# Minibinder mutations against a Candidatus Egerieicola ACT domain protein

The target is an ACT domain-containing protein from Candidatus Egerieicola.

Target sequence: MNQPQKVLVQVDVLPEVFRKVLEAKQLIATRQAKNSTDACRMVDLSRSAFYKYKDCISFYDEMQVEQTMALYFRLSDQPGVLSGVLKILSDHGANILTVTQNLPLDQVAAVTVTIRIDRKTTDLTALFDQLSEEPGVIEFRKI

Starting binder sequence: DASYTLKNENGKFYLIVNIDGEEETYKIPDREEWQKLLQVDHMRMYQKMMKEGFFEFLRKEFKKL

Binding has not been measured, and every structure and outcome here comes from a computational prediction.

## 1. Mutant W34V

Predicted consequence of W34V: greatly weakened binding. In the parent, which is the best design so far, W34 on the binder's first helix rests against target I96. The mutant has no reliably modelled complex. Valine is also hydrophobic but much shorter, so it probably cannot fill the space that the indole ring occupies. W34 stays.

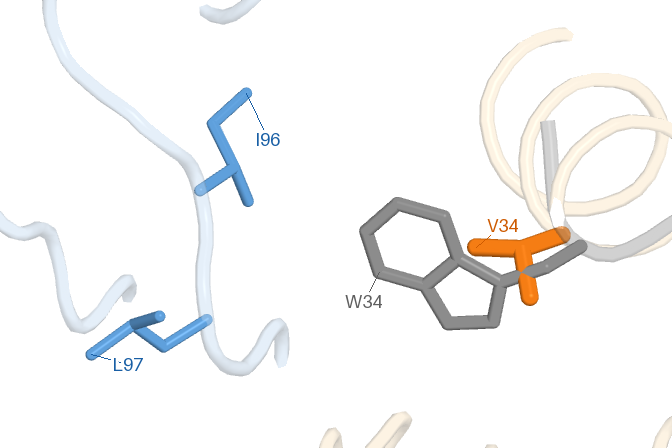
W34V overlaid on the parent's pose near target I96 and L97, with the old side chain gray, the new one orange and target residues blue. Dashes in these pictures mark polar contacts in a single prediction; a bond that most other predictions lack is treated as absent in the text.

## 2. Mutant T5W

Predicted affinity for the target after T5W: sharply reduced. T5 lies in the binder's first strand, which pairs with a target strand, and it both touches and hydrogen-bonds to target T100. With tryptophan, the binder's placement becomes uncertain. Losing the hydroxyl and forcing a large ring between neighbouring side chains could both contribute. The parent keeps T5.

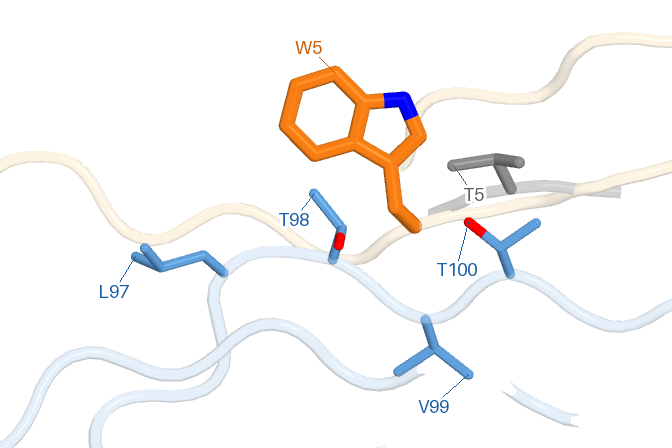
T5W beside target L97, T98, V99 and T100.

## 3. Mutant N8F

The N8F mutant's affinity is estimated to be far lower than the parent's. N8, further along the same strand, pairs with target L97 through a backbone hydrogen bond. Phenylalanine could in principle make that bond too, yet no dependable binding mode emerges. The likely problem is a bulky, nonpolar ring at this end of the pairing. The mutation is dropped.

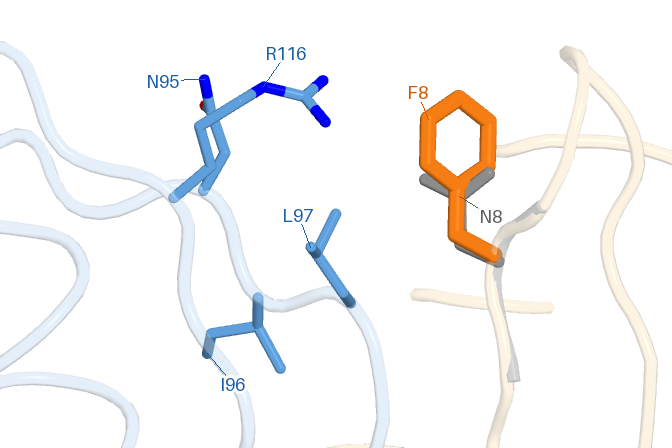
N8F with target N95, I96, L97 and R116.

## 4. Mutant Y4H

Modelled consequence of Y4H: weakened binding. Binder Y4 pairs with the backbone of target Q101, and also lies against that residue and hydrogen-bonds to it through a side chain. The mutant's pose is too uncertain to interpret. Histidine's smaller, more polar ring may be a poor substitute for a six-membered aromatic ring here. Y4 is retained.

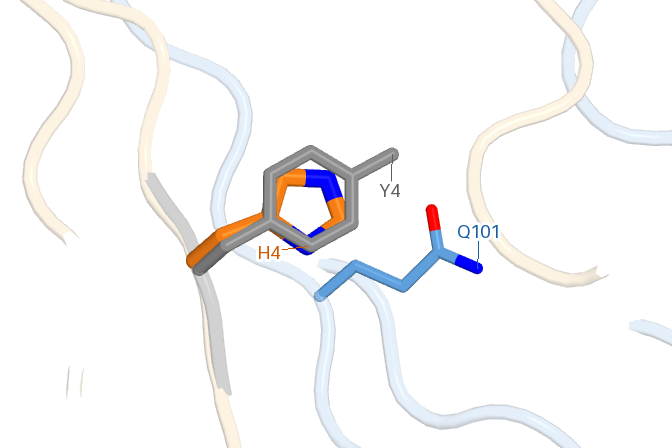
Y4H next to target Q101.

## 5. Mutant N8D

Expected affinity after N8D: essentially unchanged. Binder D8 preserves the backbone bond to target L97 and now also leans on that residue. Elsewhere, binder D41 loses its contact with target P79 and its hydrogen bond to the G80 backbone. Aspartate is nearly the same shape as asparagine, which may explain why it is tolerated where phenylalanine is not. The parent is unchanged.

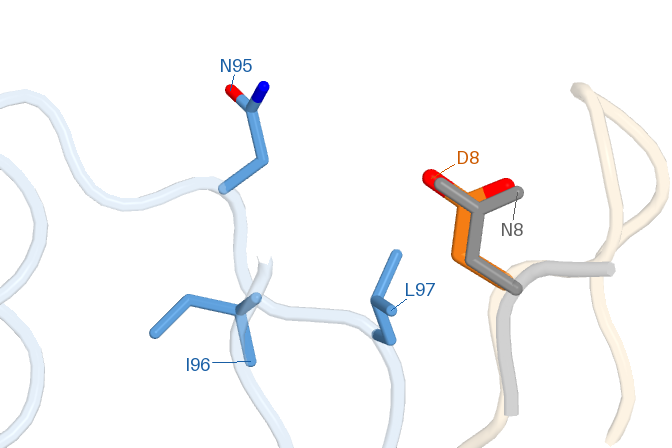
N8D near target N95, I96 and L97.

## 6. Mutant K7Y

K7Y is estimated to give lower affinity than the parent has. K7, in the binder's pairing strand, lies against target T98, whereas the tyrosine mutant cannot be placed with confidence. A long, flexible side chain can drape over a neighbour while leaving its charged tip in water. A rigid, uncharged ring probably adapts less well, and K7 stays.

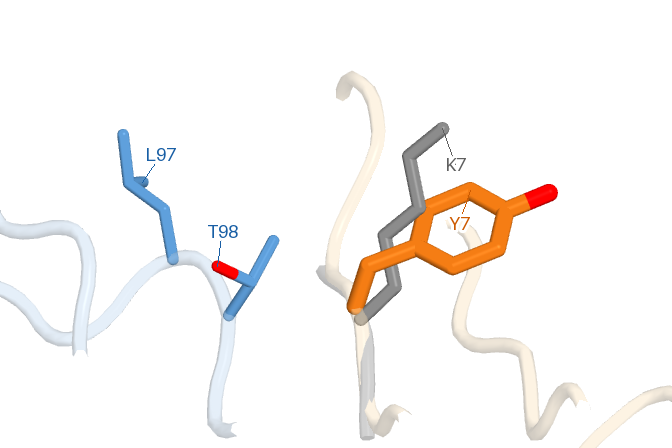
K7Y overlaid on the parent's pose beside target L97 and T98.

## 7. Mutant L6H

Computed consequence of L6H: weakened binding. Binder L6 sits in the middle of the strand pairing, hydrogen-bonded backbone to backbone with target V99. The histidine mutant yields no trustworthy complex. Because the parent's contact uses the main chain, the effect may be indirect, with leucine's hydrophobic side chain helping to hold the strand in position. The mutation is discarded.

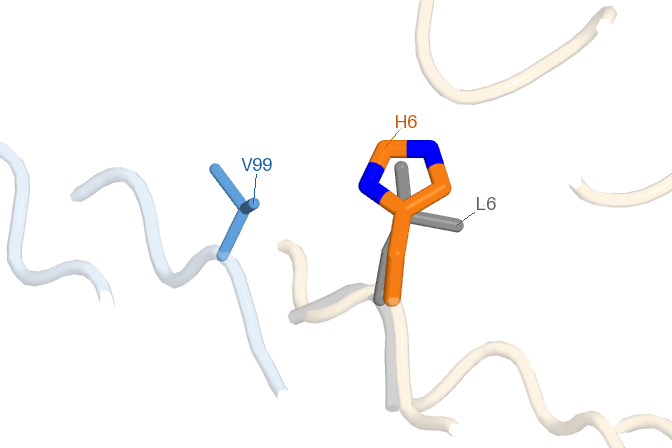
L6H opposite target V99.

## 8. Mutant H42A

Predicted affinity after H42A: about the same. H42, in the binder's second helix, rests on target Q101. Alanine maintains that contact and adds a hydrogen bond from its backbone to Q101. Meanwhile binder S3 loses touch with target N102, and binder Y4 loses its side-chain hydrogen bond with Q101. The imidazole ring appears dispensable, but trimming it brings no gain, so the parent stands.

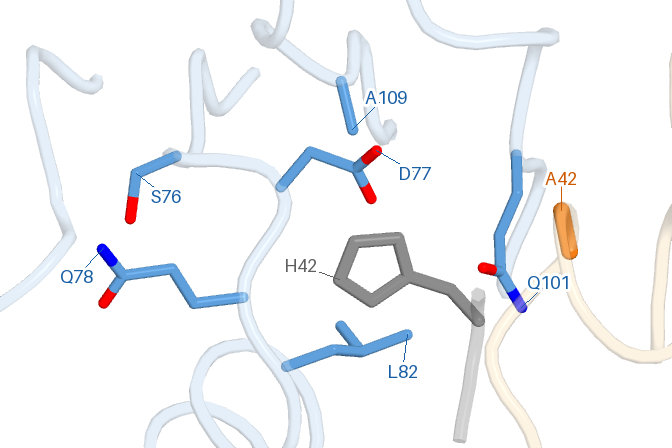
H42A among target D77, Q78, L82, Q101 and A109.

## 9. Mutant Q47R

The Q47R mutant's affinity is estimated to be higher than the parent's. Q47, on the binder's second helix, has no persistent contact with the target. Arginine forms a salt bridge with target D77 and lies along L103 and P104. It seems well suited to these loops, offering a positive tip to the acid and a long aliphatic stem to the nonpolar residues.

Binder L38 also gains contact with target I96, and binder M43 with Q101. Binder S3 leaves target N102, and Y4 keeps only its backbone pairing with Q101. Q47R is carried forward in the new parent.

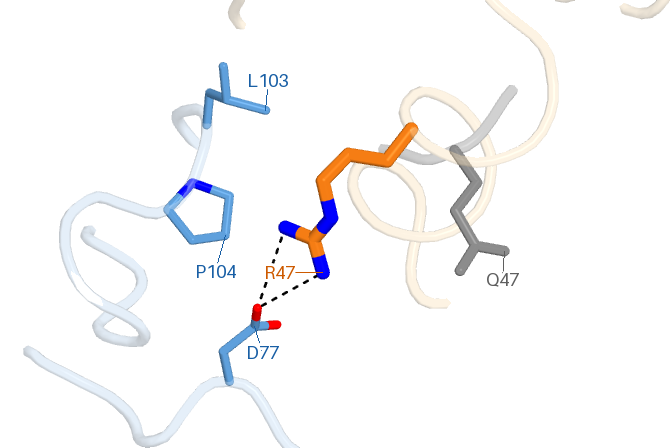
Q47R with target D77, L103 and P104.

## 10. Mutant N8Q

Predicted consequence of N8Q: preserved binding. In this parent, binder N8 both pairs with and touches target L97. Glutamine does the same and adds hydrogen bonds to target N95 and the I96 backbone. Elsewhere, binder L38 moves from target I96 to V99, binder M43 moves from Q101 to D77, and binder H42 meets A109, while the R47 salt bridge to D77 is lost. Gains and losses may cancel. N8 stays, although another polar residue again appears acceptable.

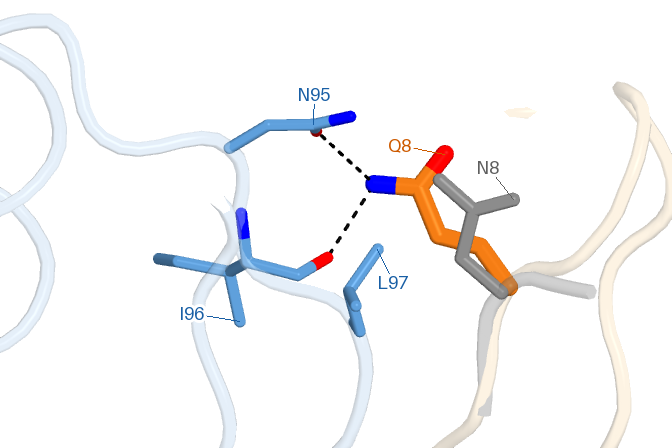
N8Q near target N95, I96 and L97.

## 11. Mutant D41Y

Modelled affinity after D41Y: reduced. D41, in the loop before the binder's second helix, sits close to the like charge of target D77. Tyrosine removes that apparent repulsion, hydrogen-bonds to D77 and to the backbone of D77 and Q78, and lies against both residues and P79. Binder H42 gains contact with target L82 and Q101, and binder L38 trades I96 for V99.

These contacts look favourable and do not explain the result. One possibility is that aspartate helps shape the binder's own loop. D41 is kept.

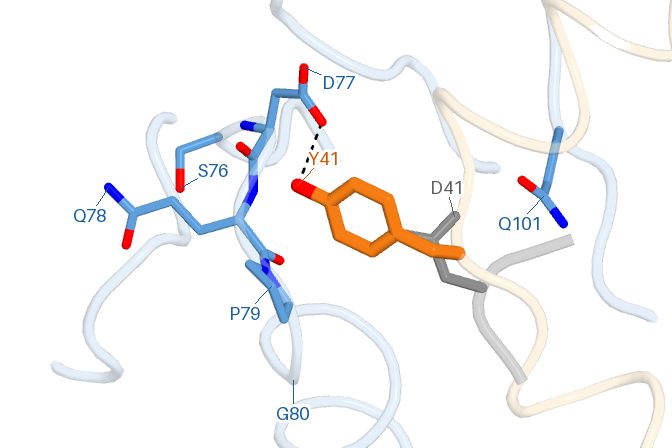
D41Y beside the target stretch from S76 to G80, and Q101.

## 12. Mutant Y4F

Y4F is estimated to raise affinity above that of the parent. Binder residue 4 makes the same backbone bond to target Q101 before and after. Binder R44 gains a salt bridge with target D77, while binder Y46 loses contact with L103 and binder R47 with P104.

The local contacts offer no clear cause. Tyrosine's hydroxyl has no target partner in this parent, so shedding it may cost little. Together with Y4H, the result suggests a preference for a nonpolar aromatic ring. The parent now carries Y4F and Q47R.

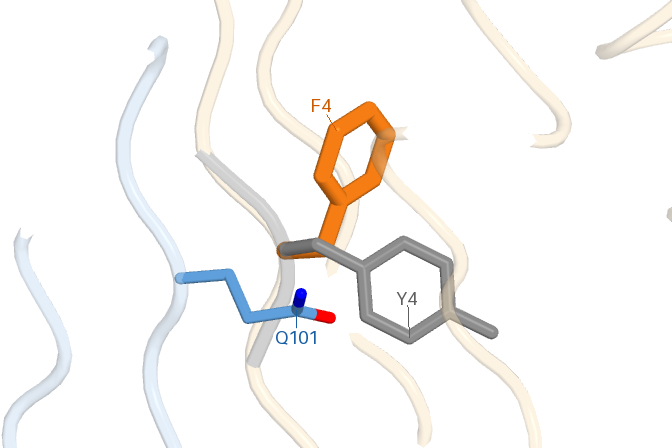
Y4F next to target Q101.

## 13. Mutant R47H

Computed consequence of R47H: weakened binding. Binder R47 forms a salt bridge with target D77, whereas histidine only grazes target L103. Binder R44 loses its salt bridge to D77 as well, and binder L38 picks up target V99. Histidine is shorter and mostly neutral, so it probably lacks both the reach and the charge to engage the acid. R47 stays.

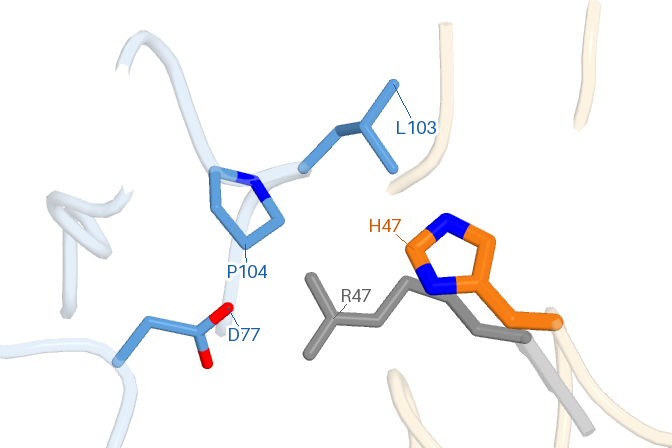
R47H with target D77, L103 and P104.

## 14. Mutant E61N

Expected affinity after E61N: essentially unchanged. Position 61 is in the binder's third helix, and neither glutamate nor asparagine makes a lasting contact with the target. Removing a negative charge this far from the interface appears to matter little. The mutation is not adopted.

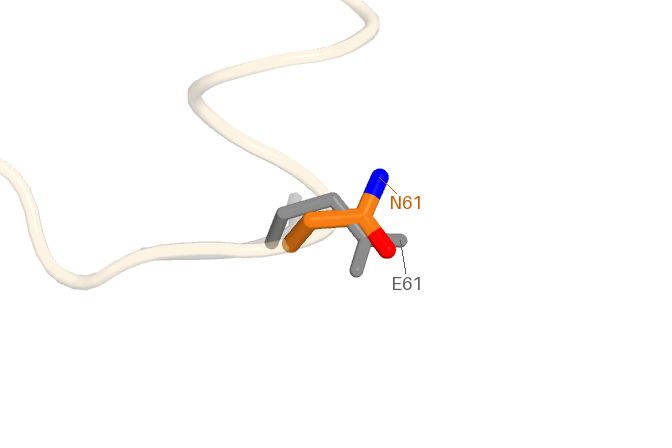
E61N, with no target residue near enough to show.

## 15. Mutant R47M

The R47M mutant's affinity is estimated to be far lower than the parent's. Methionine at binder position 47 rests on target L103 but cannot form the salt bridge to D77, and the binder shifts on the target. Binder M43 loses target N102, L103 and P104, while binder A2, S3 and F4 gain contact with L103, N102 and Q101, respectively.

A long hydrophobic side chain alone seems insufficient. Arginine outperforms glutamine, histidine and methionine here, which suggests that its charge helps position the second helix. It is retained.

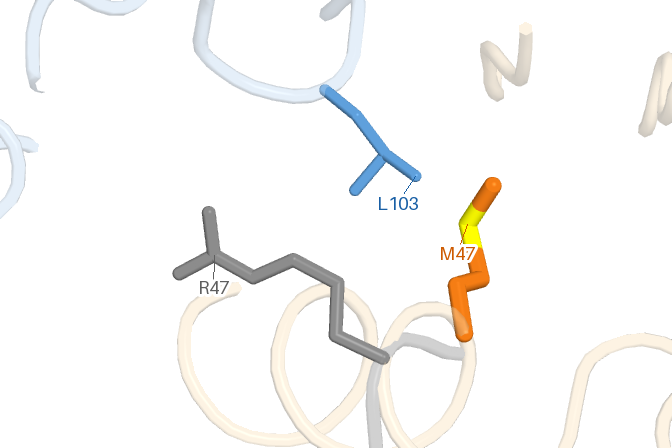
R47M near target L103, with the parent binder overlaid on the mutant's pose.

## 16. Mutant K7R

Predicted consequence of K7R: preserved binding. Arginine lies against target T98 just as lysine does in the binder's first strand. Both are long, flexible and positively charged, which may be why this exchange is tolerated while tyrosine is not. With no advantage to the change, K7 remains.

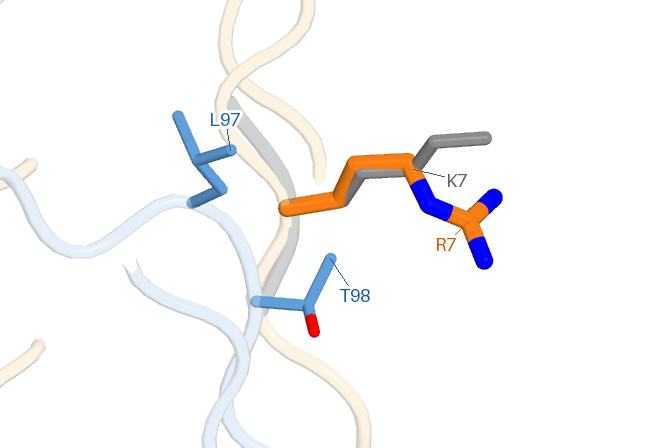
K7R beside target L97 and T98.

## 17. Mutant R59K

Modelled affinity after R59K: about the same. Neither residue at this position in the binder's third helix contacts the target consistently, and the swap conserves charge. Binder R47 regains contact with target P104, without an evident benefit. The parent keeps R59.

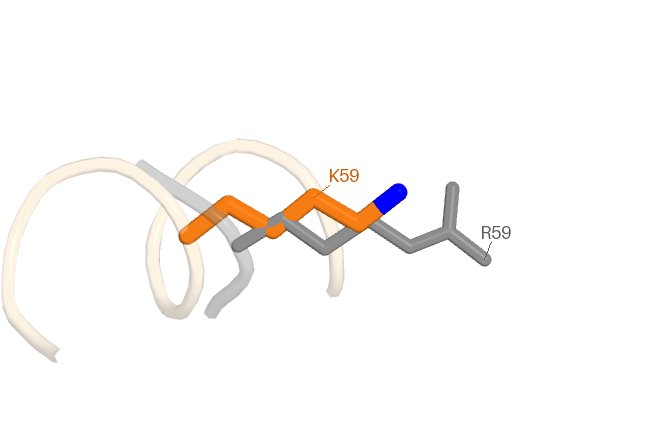
R59K, with no target residue within the view.

## 18. Mutant H42L

The H42L mutant's affinity is estimated to be far higher than the parent's. Histidine and leucine at binder position 42 both only brush target Q101, so direct contact does not account for the gain. Further along the second helix, binder Y46 and R47 both come to rest on target L103.

Leucine is hydrophobic and favours helices, and it may seat this helix better. Alanine also favours helices but was neutral in an earlier parent, hinting that nonpolar bulk matters too. H42L is carried forward.

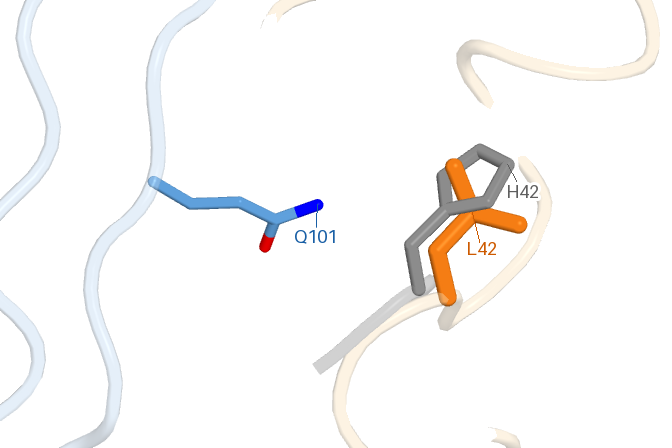
H42L near target Q101.

## 19. Mutant Q39M

Predicted consequence of Q39M: preserved binding. Q39, on the binder's first helix, only skims target S83, and methionine makes fuller contact with it. A small polar serine probably offers little hydrophobic surface to reward the change. The mutation is not kept.

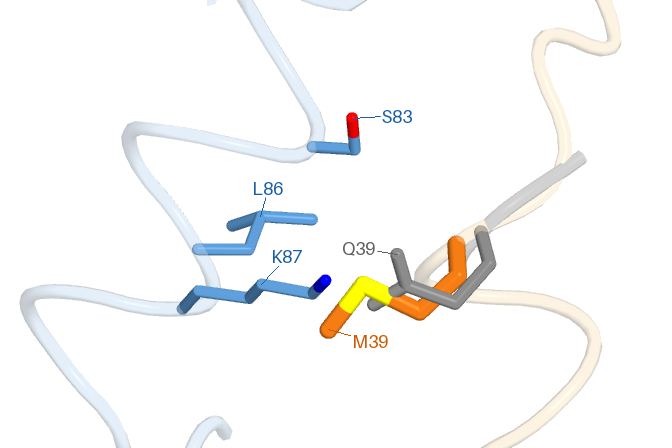
Q39M facing target S83, L86 and K87.

## The best design and what the predictions favor

The best design combines Y4F, H42L and Q47R. Its modelled interface is confident, and it is predicted to bind far better than the starting design.

Final binder sequence: DASFTLKNENGKFYLIVNIDGEEETYKIPDREEWQKLLQVDLMRMYRKMMKEGFFEFLRKEFKKL

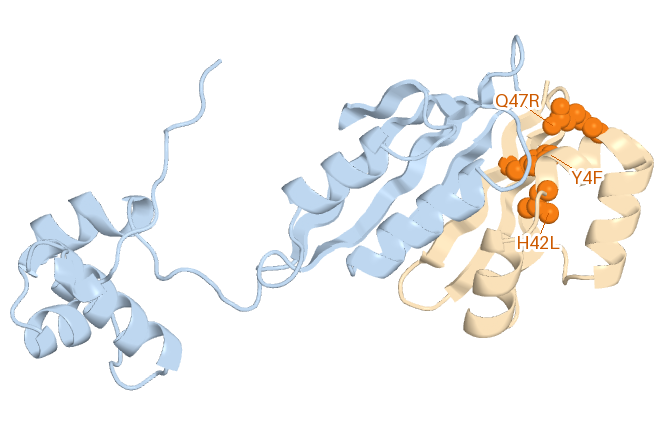
The whole final complex, with the target pale blue, the binder pale orange and the side chains that differ from the start as orange spheres.

The predictions favor a binder strand paired along target L97 to L103. Binder A2, F4, L6 and N8 bond to the backbone of target L103, Q101, V99 and L97, while binder S3 and T5 hydrogen-bond to N102 and T100. The preferred side chains are a nonpolar aromatic at position 4, threonine at 5, leucine at 6, a flexible basic residue at 7 and a polar residue at 8.

The binder's helices supply the rest. Large hydrophobic residues, W34 and L38, cover target I96 and L86. Binder M43 spans target Q101 to P104, Y46 meets L103, and R44 meets P79. Leucine is favored at binder position 42 despite little direct contact, and arginine at 47, where it links target D77 with the nonpolar L103 and P104.

The predictions argue against bulky aromatics at binder positions 5, 7, 8 and 41, histidine at 4 or 6, shrinking W34, and giving up the charge at 47. Added contacts alone are an unreliable guide, and the changes tried at 39, 59 and 61 make little difference.